# Redesigning a nanobody against a bacterial thiol-disulfide oxidoreductase

The target was a thiol-disulfide oxidoreductase from a Halobacteriovoraceae bacterium, and the binder was a nanobody (VHH) of 114 residues. Both chains are numbered sequentially from their first residue, so the nanobody numbers do not follow an antibody scheme.

Target sequence: MKKGKILYDSYCKVCNLEIEHYKKIDENNFFEYVDIMGEGFEAKAYNLKTEQVHKYFHVINNENQILIGVDAFAYIWNQLDTFPILQRMYHNKIGNLILNLGYKFFVRFRKYLPRKKCDDNYCNI

Starting nanobody: QVQLVESGGGLVQAEGSLRLSCLVSGDLFSIGHIGWYRQAPGKQREFVARIRFLGANLYADSVRGRFTISKDNSKKTLYLQMGSLQPEDTAVYYCRLISFGDYWGQGTQVTVSS

Computed backbone of the complex, before any changes:
């Protein structure tokens, strides 16, 4: 059975809270959760460049299409039926613009968010 | 704080029916993901059904067509109508609410005699 794939950054503490929420409500295991910081991860296996998977959030749907940023989040929200207000915003032209601007802001400033530190090889907390 | 209290379990013969209730205290009932899970003896806890916000309610394949989940927002109560019960449905049934936290009830025993 073809699963959707969520490519996520386990070193981003805020991102992990969101991913853990998705895992809890994904009772029928619609998604595979792929850690881009995990040992053995290769972006080229998904027809992506390493720099892009670290810059933008990616989801591969069950038809093997690549979704990025807000489109990726909206796909998850719809499949898992979570964050209904954000789902409604996504489908509204003004709401969609606000979501995309907010995501661009997040991407620009996420370096100031808590990350896992590397005391023992790779990471900080 | 949020408390979940299940009721309505008991002993029933195969092909019988039961209705489970879960009373939720607190304000999270309307905004949380609320559903039913079960744990049979010697097995891991498994998903049964969940109320969805926008779509049709979600069911595990093993119960689809036999069980119906519903809720009453005014009573802050989640229901599970279980029909065509089989011995394999014997388990402790749990109500779960996922919001900012992950809350479980104490469980109610359902036993289906062969």

All structures and binding effects described here are computed predictions; nothing was measured.

## The site and the starting interface

The nanobody was modelled against two neighbouring stretches of the target. One is the end of a helix carrying Lys24 and Ile25, followed by a loop with Glu27. The other runs from Asn78 and Leu80, through a loop holding Asp81 and Thr82, into a helix with Pro84 and Gln87.

CDR2 supplied most of the starting contacts. The side chain of Arg50 formed a salt bridge with target Glu27 and hydrogen bonds to the backbone of Ile25 and Leu80. Arg52 formed a salt bridge with Asp81, while Phe53 and Leu54 sat against Pro84. In CDR1, His33 contacted Ile25 and Thr82. In CDR3, Ile98 contacted Lys24 and Ile25. Framework residues Tyr37 and Phe47 both met Glu27.

## F53Y in CDR2

The first variant replaced Phe53 with tyrosine. It was predicted to impair binding relative to the starting design, which remained the current lead. Phe53 had rested on target Asp81 and Pro84, with its backbone hydrogen-bonded to Asp81. The model could not place Tyr53 reliably. The added hydroxyl makes the ring more polar, which may suit the contact with Pro84 less well.

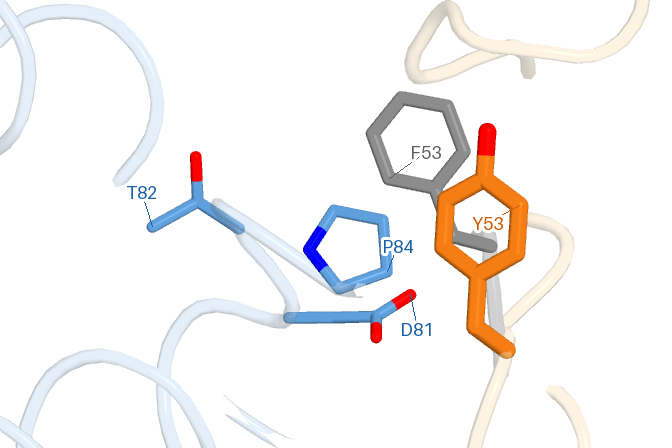
The F53Y mutation, with the old side chain in gray, the new one in orange and target residues Asp81, Thr82 and Pro84 in blue. Here and below, any dashes link polar atoms that lie close in one sampled model; a bond that most other predictions lack is treated as absent in the text.

## G101N in CDR3

Next, Gly101 became asparagine. This mutation was predicted to be harmful, and the starting design stayed in place as the current lead. Gly101 had no lasting contact with the target, and the position of Asn101 was not predicted with confidence. The contacts therefore do not explain the result.

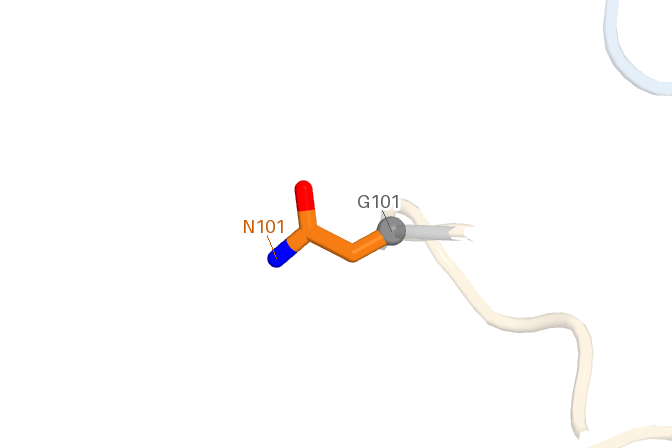
The G101N mutation in CDR3, with no target residue close enough to be drawn.

## R50Q in CDR2

This variant exchanged Arg50 for glutamine. It was predicted to impair binding, so the current lead was unchanged. Arg50 had paired with Glu27 and hydrogen-bonded to the backbone of Ile25 and Leu80. Glutamine is polar but uncharged, so it cannot form a salt bridge with Glu27, a likely reason for the loss. No dependable pose emerged for Gln50.

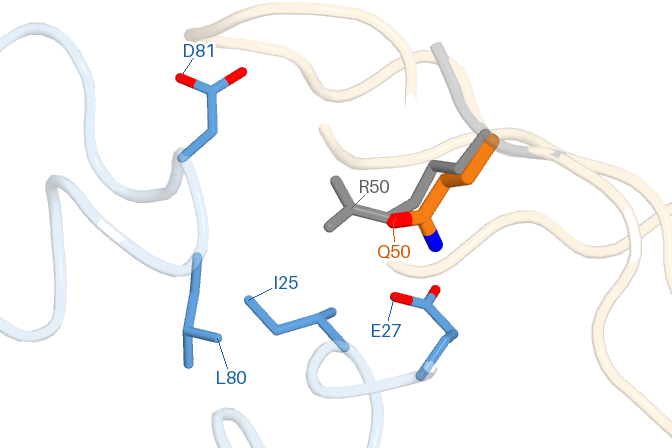
The R50Q variant laid onto the earlier design's pose, near target residues Ile25, Glu27, Leu80 and Asp81.

## R50F in CDR2

Phenylalanine was then tried at the same position. Binding was again predicted to diminish, and the starting design was kept. The arginine contacts at stake were the same, and the placement of Phe50 was uncertain. An aromatic ring offers bulk but no positive charge for Glu27, which probably counted against it.

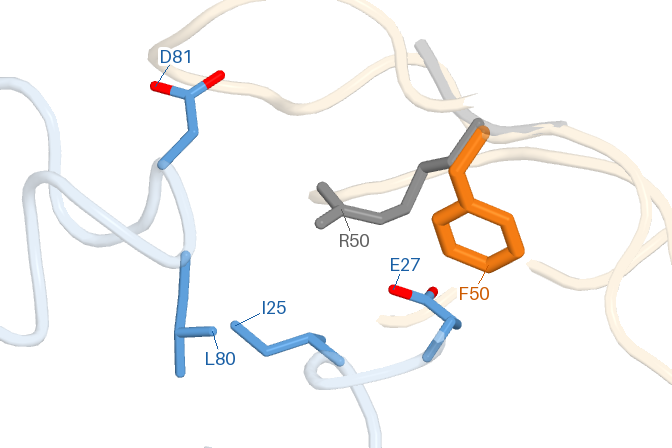
The R50F variant laid onto the earlier design's pose, with target residues Ile25, Glu27, Leu80 and Asp81.

## G55Q in CDR2

Here Gly55 was changed to glutamine. The mutation was predicted to improve binding, and the variant became the current lead. Gly55 had only grazed target Asp81. Gln55 packed against Asp81, made a backbone hydrogen bond to it, and used its side chain to hydrogen-bond the backbone of Asn78. The salt bridge between Arg52 and Asp81 disappeared. The new polar contacts plausibly outweighed that loss.

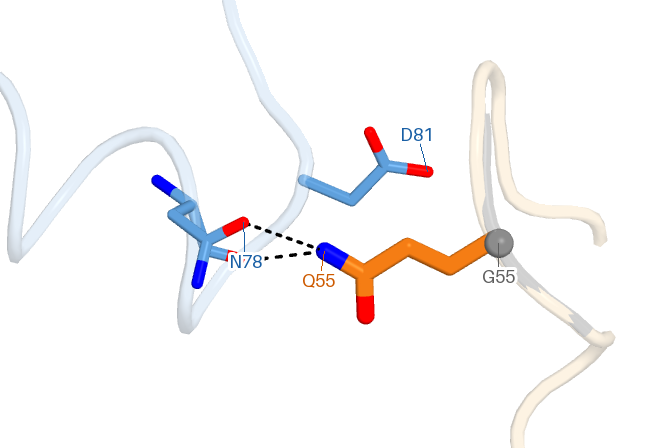
The G55Q mutation beside target residues Asn78 and Asp81.

## L58R in CDR2

Starting from the G55Q design, Leu58 was replaced with arginine. The variant was predicted to be strongly harmful, and it was not carried forward. Leu58 had made only slight contact with target Glu27 and Asn28, and Arg58 had no trustworthy pose. A positive charge near Glu27 might have been expected to help, so the contacts leave the size of this loss unexplained.

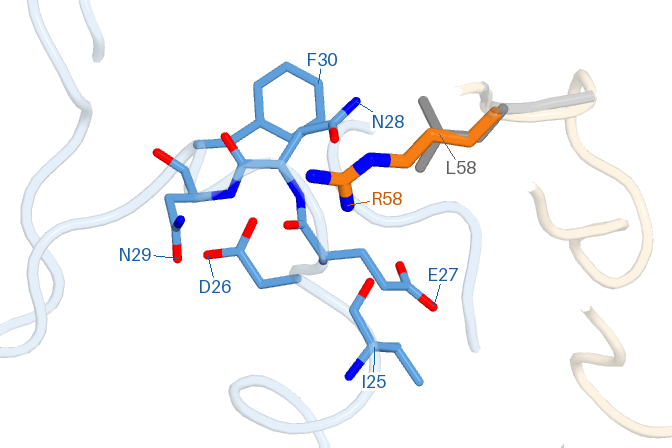
The L58R variant laid onto the earlier design's pose, near target residues Ile25 to Phe30.

## G101L in CDR3

Position 101 was revisited with leucine. This mutation was predicted to be harmless, leaving binding about the same, and the current lead was retained. Neither Gly101 nor Leu101 held a lasting contact with the target, which fits the lack of effect. Bulk alone therefore does not seem to be excluded here, though this does not explain why asparagine fared worse in the earlier background.

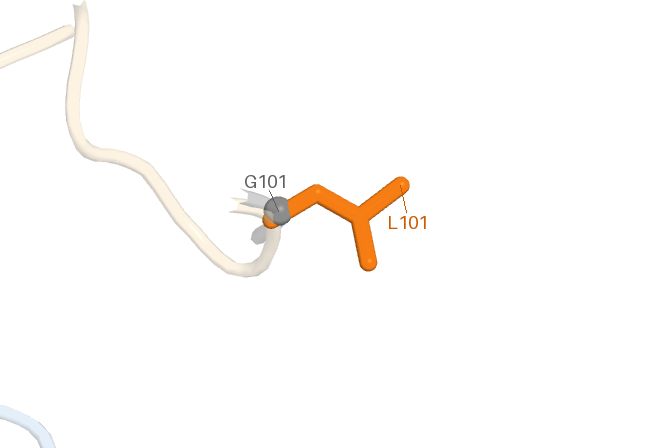
The G101L mutation in CDR3, with no target residue close enough to be drawn.

## R50L in CDR2

Arg50 was next changed to leucine. The variant was predicted to impair binding severely, so the current lead stood. In that design, Arg50 still formed its salt bridge with Glu27 and a side-chain hydrogen bond to the backbone of Ile25. Leu50 could not be positioned confidently. Like glutamine and phenylalanine, leucine lacks the charge to answer Glu27, the simplest inference that covers all three variants.

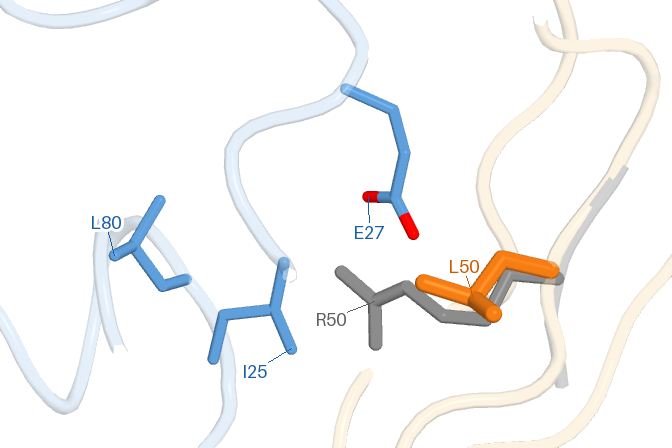
The R50L variant laid onto the earlier design's pose, with target residues Ile25, Glu27 and Leu80.

## L54K in CDR2

This variant put lysine in place of Leu54. It was predicted to diminish binding, and the lead did not change. Leu54 had packed against target Pro84 and Gln87, with a backbone hydrogen bond to Asp81. The model was unsure where Lys54 would sit. A charged side chain is probably a poorer partner for Pro84 than a greasy one.

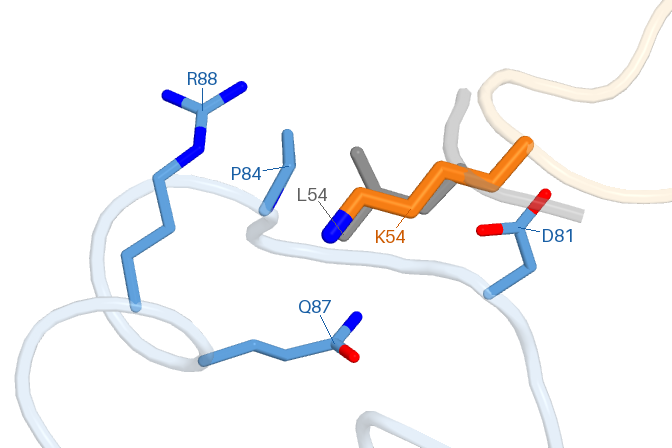
The L54K mutation near target residues Asp81, Pro84, Gln87 and Arg88.

## L54R in CDR2

Arginine followed at the same position. It too was predicted to be harmful, and the G55Q design remained the lead. The leucine contacts at risk were those just described, and Arg54 likewise lacked a settled pose. The result is consistent with a preference for a nonpolar residue beside Pro84.

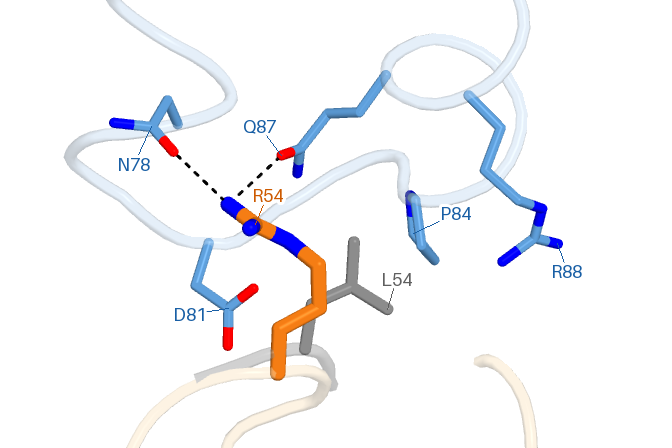
The L54R mutation near target residues Asn78, Asp81, Pro84, Gln87 and Arg88.

## R52G in CDR2

Arg52 was then cut back to glycine. The mutation was predicted to boost binding, and the variant became the current lead. Arg52 had been lying against Asp81 without a salt bridge since G55Q was adopted; Gly52 merely brushed that residue. Elsewhere, Arg50 shifted its packing from Glu27 to Ile25, and Leu54 gained contact with Arg88. These modest rearrangements may have helped, but they do not clearly account for the gain.

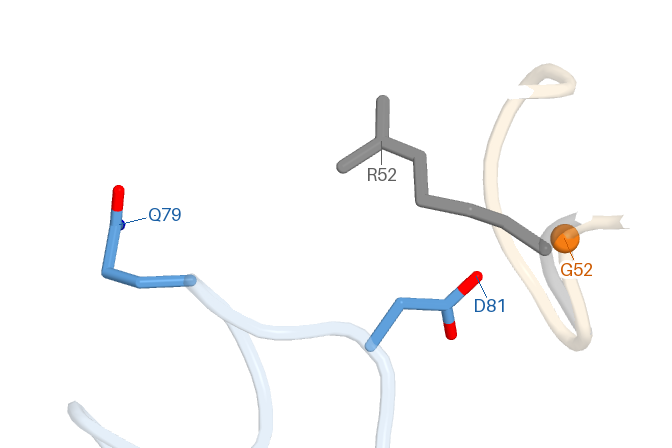
The R52G mutation near target residues Gln79 and Asp81.

## S99F in CDR3

In this variant, Ser99 became phenylalanine. It was predicted to improve binding greatly, and it replaced the previous lead. Ser99 had made no stable contact with the target, and Phe99 itself only skimmed His21 and Phe83. The larger change was next door: Phe100 now packed on Leu17 and His21 and formed a backbone hydrogen bond to His21. The benefit may therefore have come largely through Phe100.

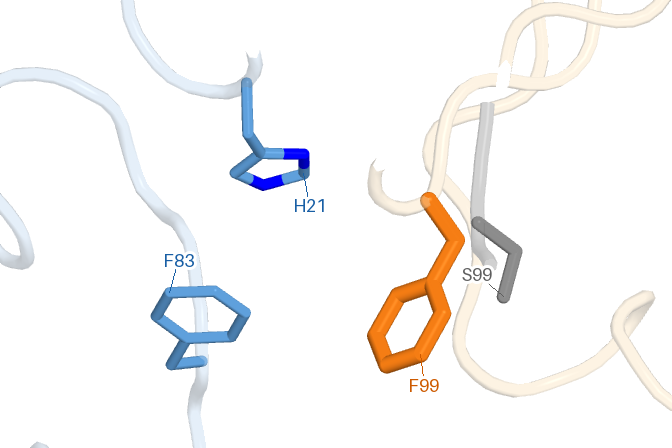
The S99F mutation near target residues His21 and Phe83.

## G52E in CDR2

Gly52, introduced two variants earlier, was replaced with glutamate. Binding was predicted to be strongly impaired, and the S99F design remained the lead. Gly52 had lightly touched target Asp81, while Glu52 had no reliable pose. Two negative charges placed close together would be expected to repel, which probably contributed.

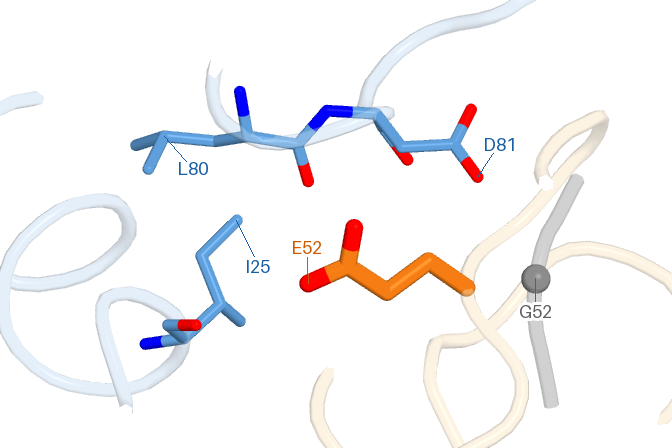
The G52E variant laid onto the earlier design's pose, near target residues Ile25, Leu80 and Asp81.

## H33L in CDR1

The change here was His33 to leucine. It was predicted to be severely harmful, and the current lead was kept. His33 had packed on Ile25 and Thr82 and hydrogen-bonded to Thr82; Leu33 kept only the packing on Ile25. Ile98 also lost its contact with Ile25, and Phe100 lost its packing on Leu17 and its hydrogen bond to His21. Leucine's inability to form a side-chain hydrogen bond probably explains part of the loss.

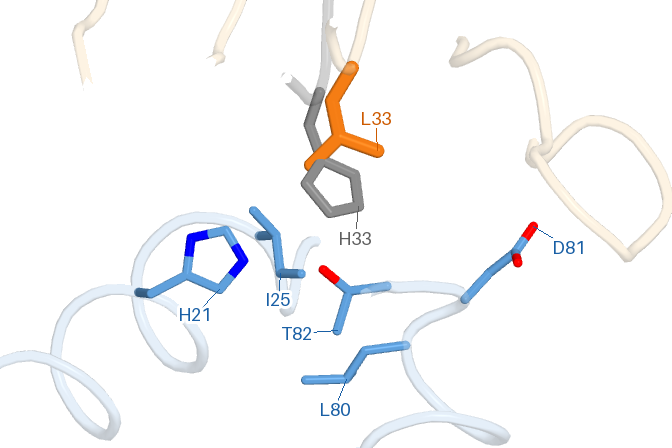
The H33L mutation near target residues His21, Ile25, Leu80, Asp81 and Thr82.

## F53Y in CDR2, in the newer background

Tyrosine was tested again at position 53, now in the S99F design. The mutation was once more predicted to impair binding, and the lead was unchanged. This time Tyr53 was placed clearly and kept every listed contact of Phe53: the packing on Asp81 and Pro84 and the backbone hydrogen bond to Asp81. The contacts do not explain the loss, although the extra polarity of tyrosine remains a possible cause.

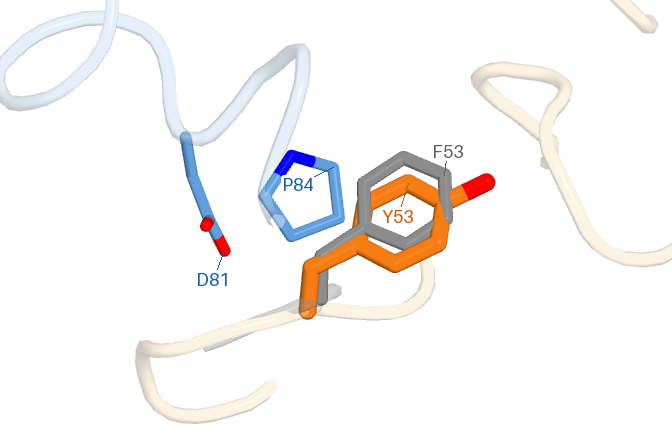
The F53Y mutation in the later design, with target residues Asp81 and Pro84.

## F100N in CDR3

Finally, Phe100 was changed to asparagine. The variant was predicted to impair binding severely and was not adopted. Phe100 had packed on Leu17, Glu18, His21 and Phe83, with backbone hydrogen bonds to His21 and Lys24. Asn100 held no lasting contact, and the Gln55 bond to Asn78 and the Asp102 contact with Lys24 were lost too. A small polar side chain probably cannot replace the broad nonpolar surface of phenylalanine.

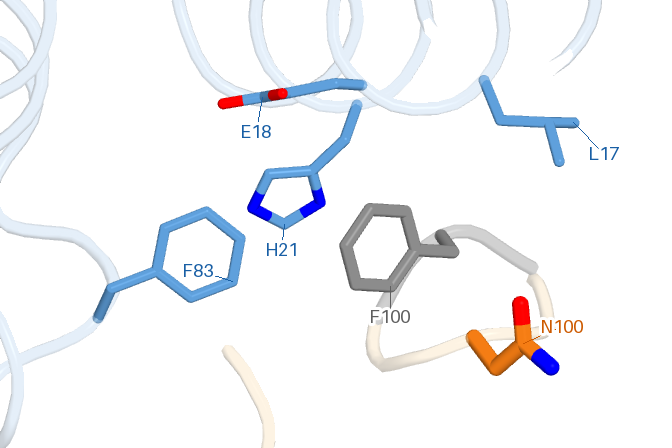
The F100N mutation near target residues Leu17, Glu18, His21 and Phe83.

## The final design

The best design overall was the S99F variant, which combined G55Q, R52G and S99F. It was predicted to bind far better than the starting nanobody, through a confidently modelled interface.

Final nanobody: QVQLVESGGGLVQAEGSLRLSCLVSGDLFSIGHIGWYRQAPGKQREFVARIGFLQANLYADSVRGRFTISKDNSKKTLYLQMGSLQPEDTAVYYCRLIFFGDYWGQGTQVTVSS

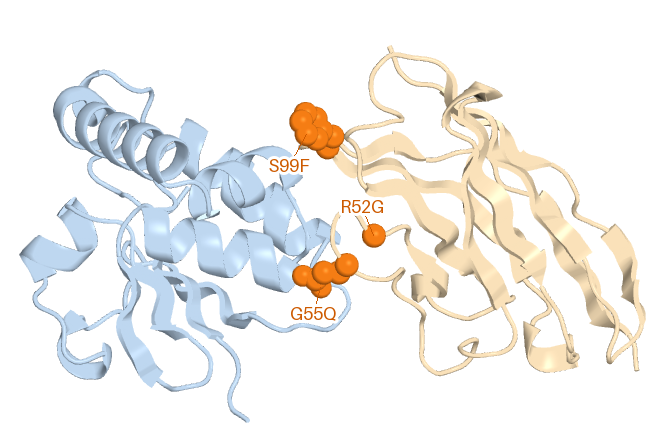
The whole final complex, with the target in pale blue, the nanobody in pale orange and the side chains that differ from the start as orange spheres.

## What this target wants from a binder

The predictions favor a positive charge at binder position 50, facing target Glu27: glutamine, phenylalanine and leucine all fared worse than arginine. Beside Pro84, they favor nonpolar side chains, with phenylalanine preferred to tyrosine at 53 and leucine preferred to lysine or arginine at 54.

Near Asp81 and Asn78, glutamine at 55 was favored over glycine. At 52, glycine was favored over both arginine and glutamate, and an acidic residue there looks especially unwise.

At 33, histidine's combination of packing and hydrogen bonding was favored over leucine. In CDR3, the predictions favor phenylalanine at both 99 and 100. Position 100 carries the broad contact with Leu17, Glu18, His21 and Phe83, whereas 99 seems to act mostly through its neighbour.

Two cautions remain without a clear structural reason: avoid arginine at 58, and avoid asparagine at 101, where leucine was tolerated. The substitutions at 50, 54 and 101 were not all tested in the same background, so differences in severity between them should be read loosely.